The surface this binder covered on its target, an HTH arsR-type domain-containing protein from Actinomycetes, was mostly helical, with arginines and histidines in one region and a tryptophan among acidic residues in another. The structures and outcomes here all came from computation, and none was measured.

Target: MTATPYPSDASALRVLAHPLRTRLLAELRTVGPSTATDLARALDTNSGATSYHLRRLAEAGLVRDAGGTGRRRVWEASTEDRSFDTGDTDDDDAALDWLARDYIGHFTEKAHAWLTDSPEWPLAWQEACGLDDHLVLVTDEQLASLRADIAELFARYRRVGAGNPQAKRVTFYTCPLPVDPPPRQVEVD

Starting minibinder, 67 residues: SKPNYDFFEIRKILEEQLKEYFKGMTDEEEDEFNNLFIDIYMKYAYDDSMYRLPDILDDFYKKYKNQ

Here is the predicted structure of the unmutated complex.
Amino acid sequence: MTATPYPSDASALRVLAHPLRTRLLAELRTVGPSTATDLARALDTNSGATSYHLRRLAEAGLVRDAGGTGRRRVWEASTEDRSFDTGDTDDDDAALDWLARDYIGHFTEKAHAWLTDSPEWPLAWQEACGLDDHLVLVTDEQLASLRADIAELFARYRRVGAGNPQAKRVTFYTCPLPVDPPPRQVEVD
Amino acid sequence: SKPNYDFFEIRKILEEQLKEYFKGMTDEEEDEFNNLFIDIYMKYAYDDSMYRLPDILDDFYKKYKNQ
């Protein structure tokens, strides 16, 4: 099973098989904690429906109240399970495929938005943001190590801009894709 | 195996075709509709025929109208 940012739990997958709930989770994972009003604006929908579906995601353990005080509830994606174990049935595999394809769609929309919006940004931001690619030559174990190093690097930068009014949230997408043919199959029975 | 039809694309087609029924739905009713759609989609998802899309839509319309 190709790695995805989604859980493999069958009941959670069924909750995620809803057009708005899939996009709400993707938005929270990529832009961070948000109110229902901010999410409704980002997804071009109404905040009543957004609030309803956020509660459904919370019941499934996929999002949580970020502990906001006062009148505005702030939601965040749960960070508990990044497991990409194959599901127990063919239905689970199909659901993960649908979700992965929708995630690519969400990423594509964000990338297109940057191409449209980038001329409004200062040159330093234009030069630092956008599309990039890299080629590496690795074994599967070396690739796993590289992915762990990248995750650690992002963790170190997660809040370096905290308290700085000039700081902006920046989403990075990483998508390692082999370009060579697969290795000869090894029986794994 | 892979399903023959993209789940969210069919969902979008049904939403447009049943637009008038969606207008009156509460969020809970829409969620129940989606659960019913999941069940019907799984009935047809692995049929190796593109010609099943009309059948999927027709079957769903009949089941929805009878609720």

Each mutant was compared with the parent, the best design so far. Swaps are always in the binder, and the target's residues are marked as such.

The first mutant combined F8→Y, D27→G and E30→D. In helix 1, F8 lay against target residues including P19 and W98. In helix 2, D27 touched target A49 and Y52, and E30 hydrogen-bonded to target H18. The mutant was predicted to be a far weaker binder. It could not be placed reliably, so no single swap could be blamed.

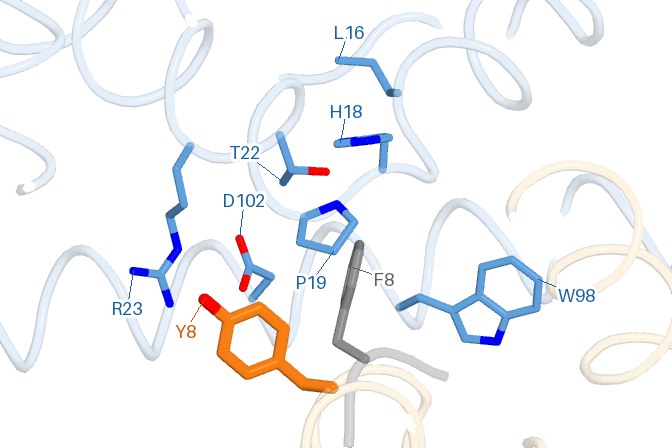
F8→Y laid onto the parent's pose near target P19 and W98, with the old side chain gray, the new one orange and target residues blue. Here and below, any dashes link polar atoms that lie close in one sampled model; the description keeps to bonds found in a majority of the models.

F8→M and Y41→F changed two rings that rested on target W98. Predicted binding afterward was far weaker. No dependable pose emerged to show whether the lost ring or the lost hydroxyl mattered.

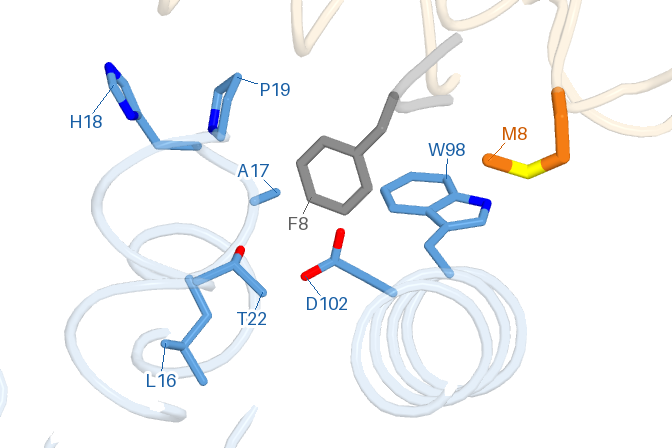
F8→M laid onto the parent's pose near target H18, P19 and W98.

D27→F came with A45→R, both in helix 2. D27 sat against target A49 and Y52, while A45 had no lasting partner. Modelled affinity improved, and this became the parent. F27 kept the same neighbors, plausibly suiting them better than a carboxylate, and R45 touched target A94 and hydrogen-bonded to the backbone of target D93. The pose also shifted, and neither swap could take sole credit.

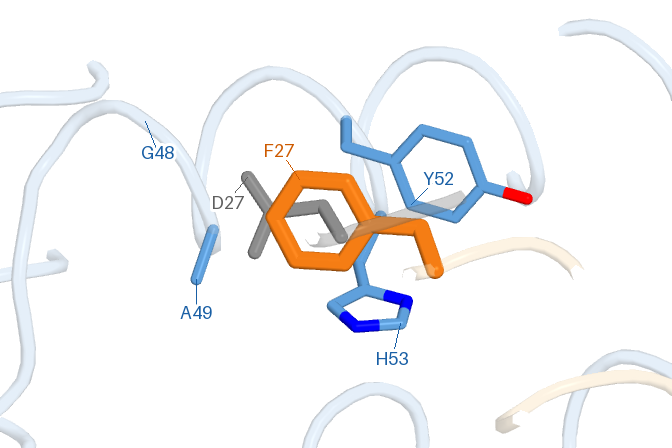
D27→F beside target A49 and Y52.

Next were E15→R and F22→T in helix 1, where E15 grazed target P19 and F22 covered target H18 and P19. The computed verdict was an impaired binder. Neither new residue held a contact and the pose moved, perhaps because threonine was too small to replace the ring.

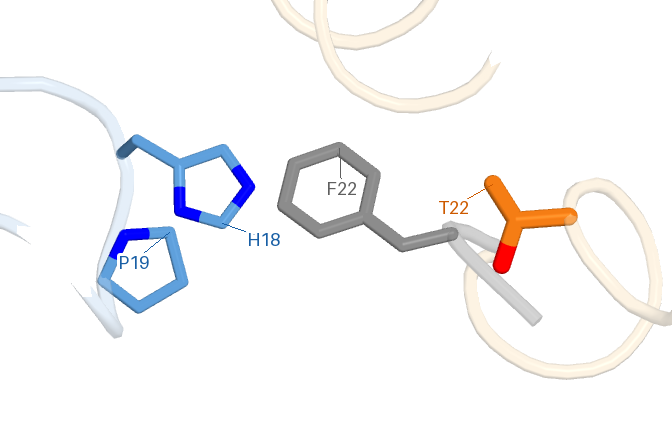
F22→T beside target H18 and P19.

F8→E, F27→D and R45→F came together. F8 now touched target R101, I104 and G105, F27 met target A49 and Y52, and R45 met target D93 and A94. This was predicted to be a much weaker binder, with no trustworthy pose. Putting acids at two packing positions may have contributed.

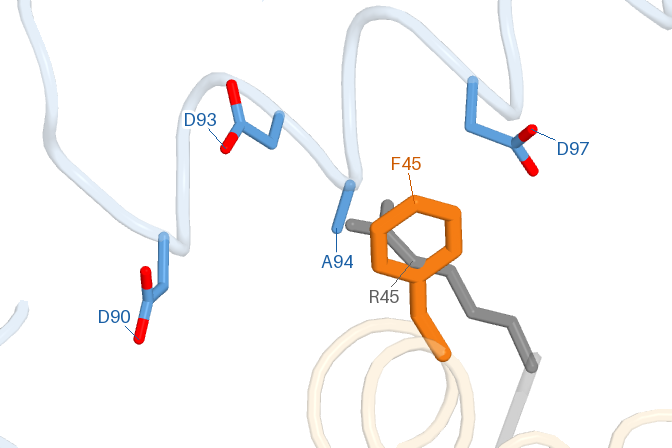
R45→F near target D93, A94 and D97.

D31→W replaced a helix 2 aspartate that formed salt bridges with target R21 and R56 and a hydrogen bond with target Y52. Binding was expected to be weaker. The binder adopted a different pose, with W31 against target A17, H18, P19, L99 and Y103, probably because an indole could not satisfy the arginine pair.

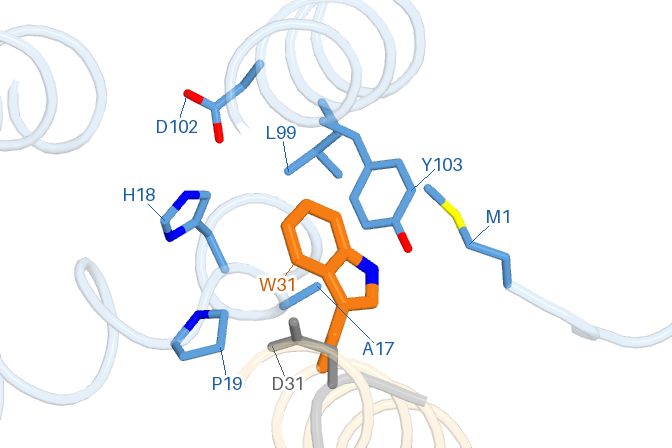
D31→W near target H18, P19 and Y103, with the old binder laid onto the new pose.

R11→H changed a helix 1 arginine that lay on target W98 and paired with target D102, but sat near the positive target R23. Predicted affinity improved greatly, and the swap was carried forward. H11 nestled against target W98, R101 and D102, hydrogen-bonding to the backbones of target W98 and D102, while binder K19 reached target P19. A compact, mostly neutral ring likely fitted better and eased the repulsion.

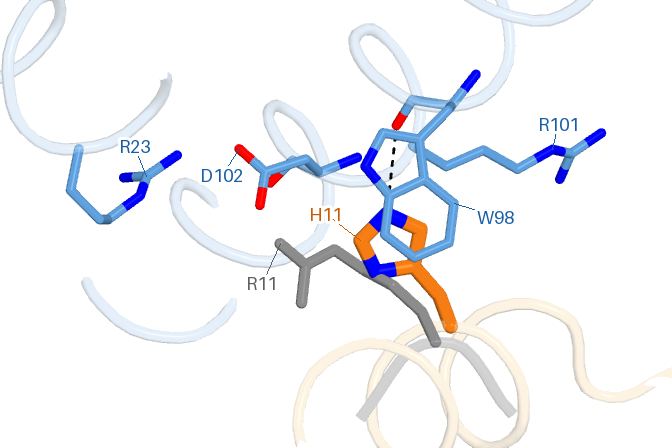
R11→H among target R23, W98, R101 and D102.

F22→Y, N35→D and M42→K followed. F22 touched target H18 and P19, N35 made a backbone hydrogen bond to target R14, and M42 in helix 2 lay against target D90, D91 and A94. The prediction was an improved binder, and all three were kept. Y22 and D35 preserved their contacts and K42 added a salt bridge to target D91, though H11 lost its bond to target D102. Charge pairing was a plausible cause, but it was not tested alone.

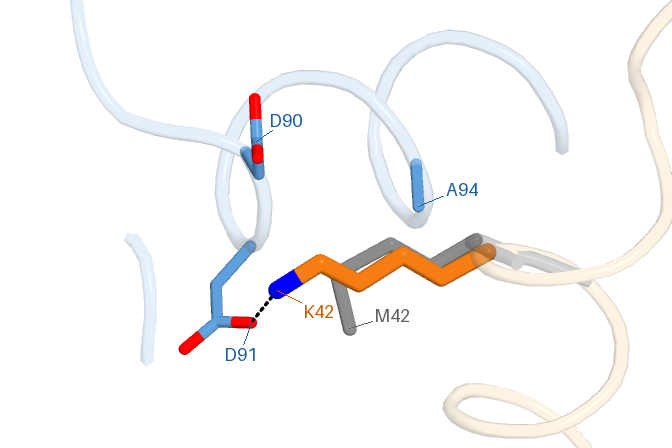
M42→K beside target D90, D91 and A94.

E30→P removed a glutamate that hydrogen-bonded to target H18 and H53. The mutant was modelled as a far weaker binder and had no convincing placement. Proline cannot make those side-chain bonds and probably disturbed helix 2 as well.

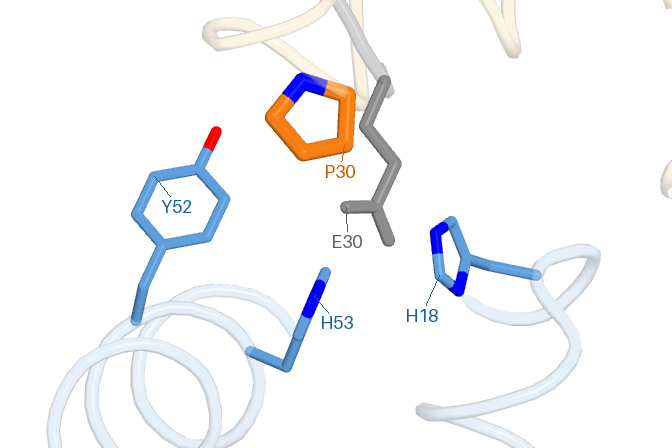
E30→P near target H18, Y52 and H53.

Then came H11→R, K42→Q and R45→F. H11 bonded to the backbone of target W98, K42 paired with target D91, and R45 now paired with target D97. Computed binding was much weaker. R11 regained its bridge to target D102, but Q42 and F45 only packed against the target. Undoing the helpful histidine swap while losing two salt bridges likely explained the drop.

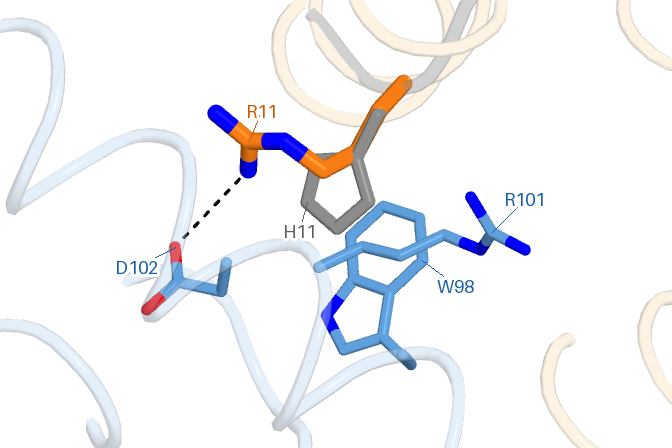
H11→R beside target W98, R101 and D102.

H11→D was paired with F27→Y. H11 lay against target W98, R101 and D102, and F27 against target A49 and Y52. Predicted affinity diminished. Y27 added a hydrogen bond to the backbone of target A49, but D11 lost the one to target W98. An acid near target D102 was the likelier liability.

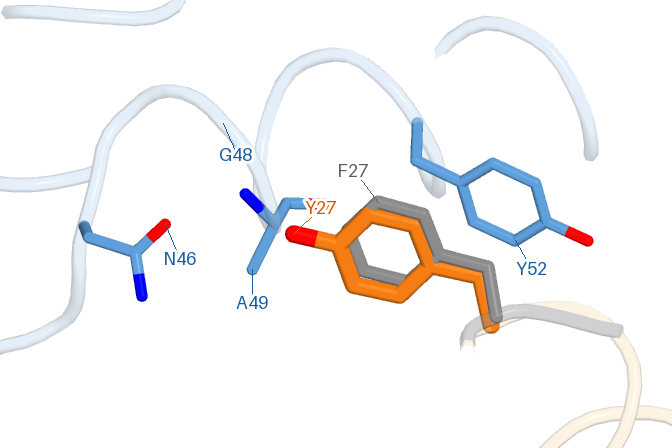
F27→Y beside target G48, A49 and Y52.

E15→D and D31→M altered an acid that touched target P19 and another that bridged target R21 and R56. The modelled verdict was a severely impaired binder. Its pose was uncertain, but the result fitted a need for negative charge at position 31.

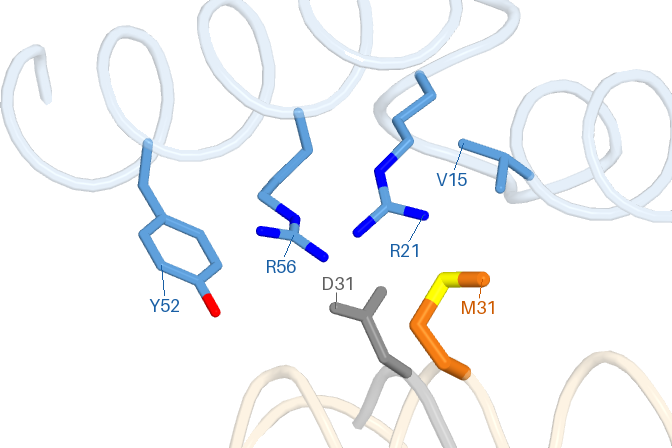
D31→M near target R21, Y52 and R56.

E15→F alone replaced the glutamate lying on target P19, near the like charge of target D102. This was predicted to be about as effective a binder, and the parent stayed. F15 reached target P19, R23 and W98, while contacts elsewhere were both gained and lost, possibly cancelling out.

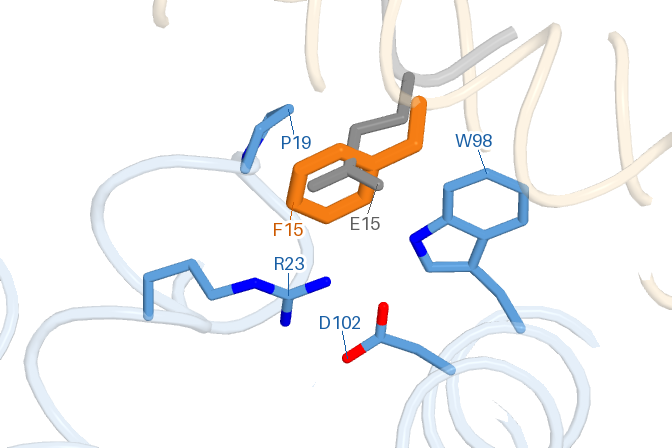
E15→F among target P19, R23, W98 and D102.

E30→H changed the hydrogen-bonding partner of target H18 and H53. Expected binding was weaker. H30 kept both bonds, so the local contacts did not explain it. The missing charge, or binder N34's lost bond to the backbone of target A17, may have mattered.

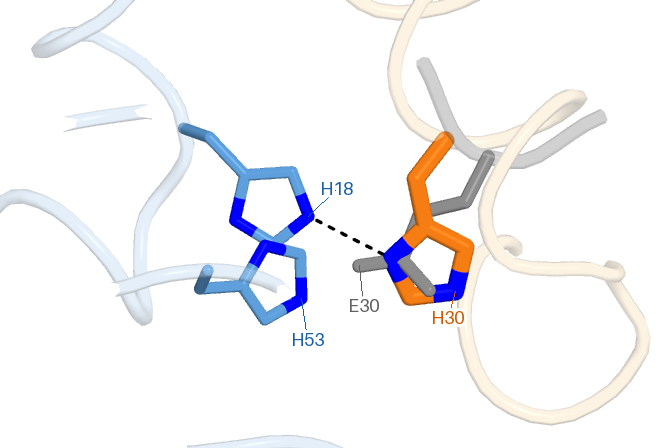
E30→H beside target H18 and H53.

H11→M, K42→R and R45→A replaced residues bonded to target W98, D91 and D97, respectively. Computed affinity fell below the parent's. M11 packed without the backbone bond, R42 lost the salt bridge and sat near the positive target R14, and A45 held no contact. Any of these could have contributed.

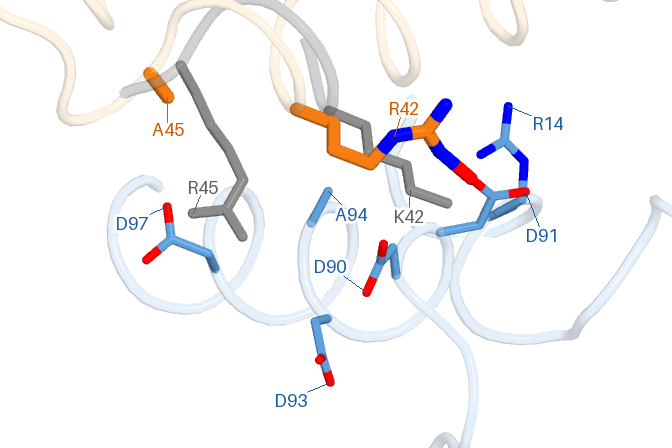
K42→R and R45→A near target R14, D91, A94 and D97.

D31→Q and K42→H changed the partners of target R21 and R56 and of target D91. The prediction was a greatly impaired binder. Q31 still hydrogen-bonded to target Y52 and H42 touched target A94, but the salt bridges at both positions were gone, suggesting that polarity could not substitute for charge.

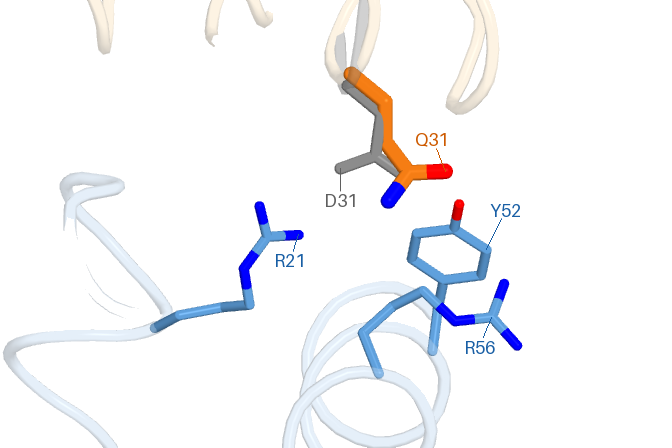
D31→Q beside target R21, Y52 and R56.

The best design carried R11→H, F22→Y, D27→F, N35→D, M42→K and A45→R, and was predicted to bind far better than the start, with a confidently modelled interface.

Final sequence: SKPNYDFFEIHKILEEQLKEYYKGMTFEEEDEFNDLFIDIYKKYRYDDSMYRLPDILDDFYKKYKNQ

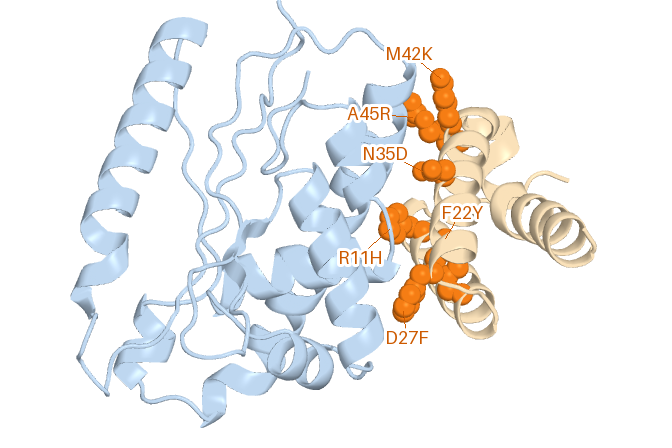
The final complex, with the target pale blue, the binder pale orange and side chains that differ from the start as orange spheres.

For this target, the predictions favored a helix 2 with charges matched to the surface: D31 facing target R21 and R56, E30 facing target H18 and H53, and K42 and R45 facing target D91 and D97. D39 also paired with target R14, though it was never varied. In helix 1 they favored histidine at position 11, against target W98, which was the clearest gain from a single swap. They also leaned toward aromatic rings at position 22, over target H18 and P19, and at position 27, over target A49 and Y52, although the evidence for these and for positions 42 and 45 came only from combined swaps.

Position 15 tolerated phenylalanine without a clear predicted benefit. The changes to avoid, going by the predictions, were neutralizing D31, replacing E30 (especially with proline), putting arginine or aspartate at position 11, and stripping the positive charges from positions 42 and 45. Keeping F8 also looked prudent, since every mutant that replaced it fared far worse, though always alongside other swaps.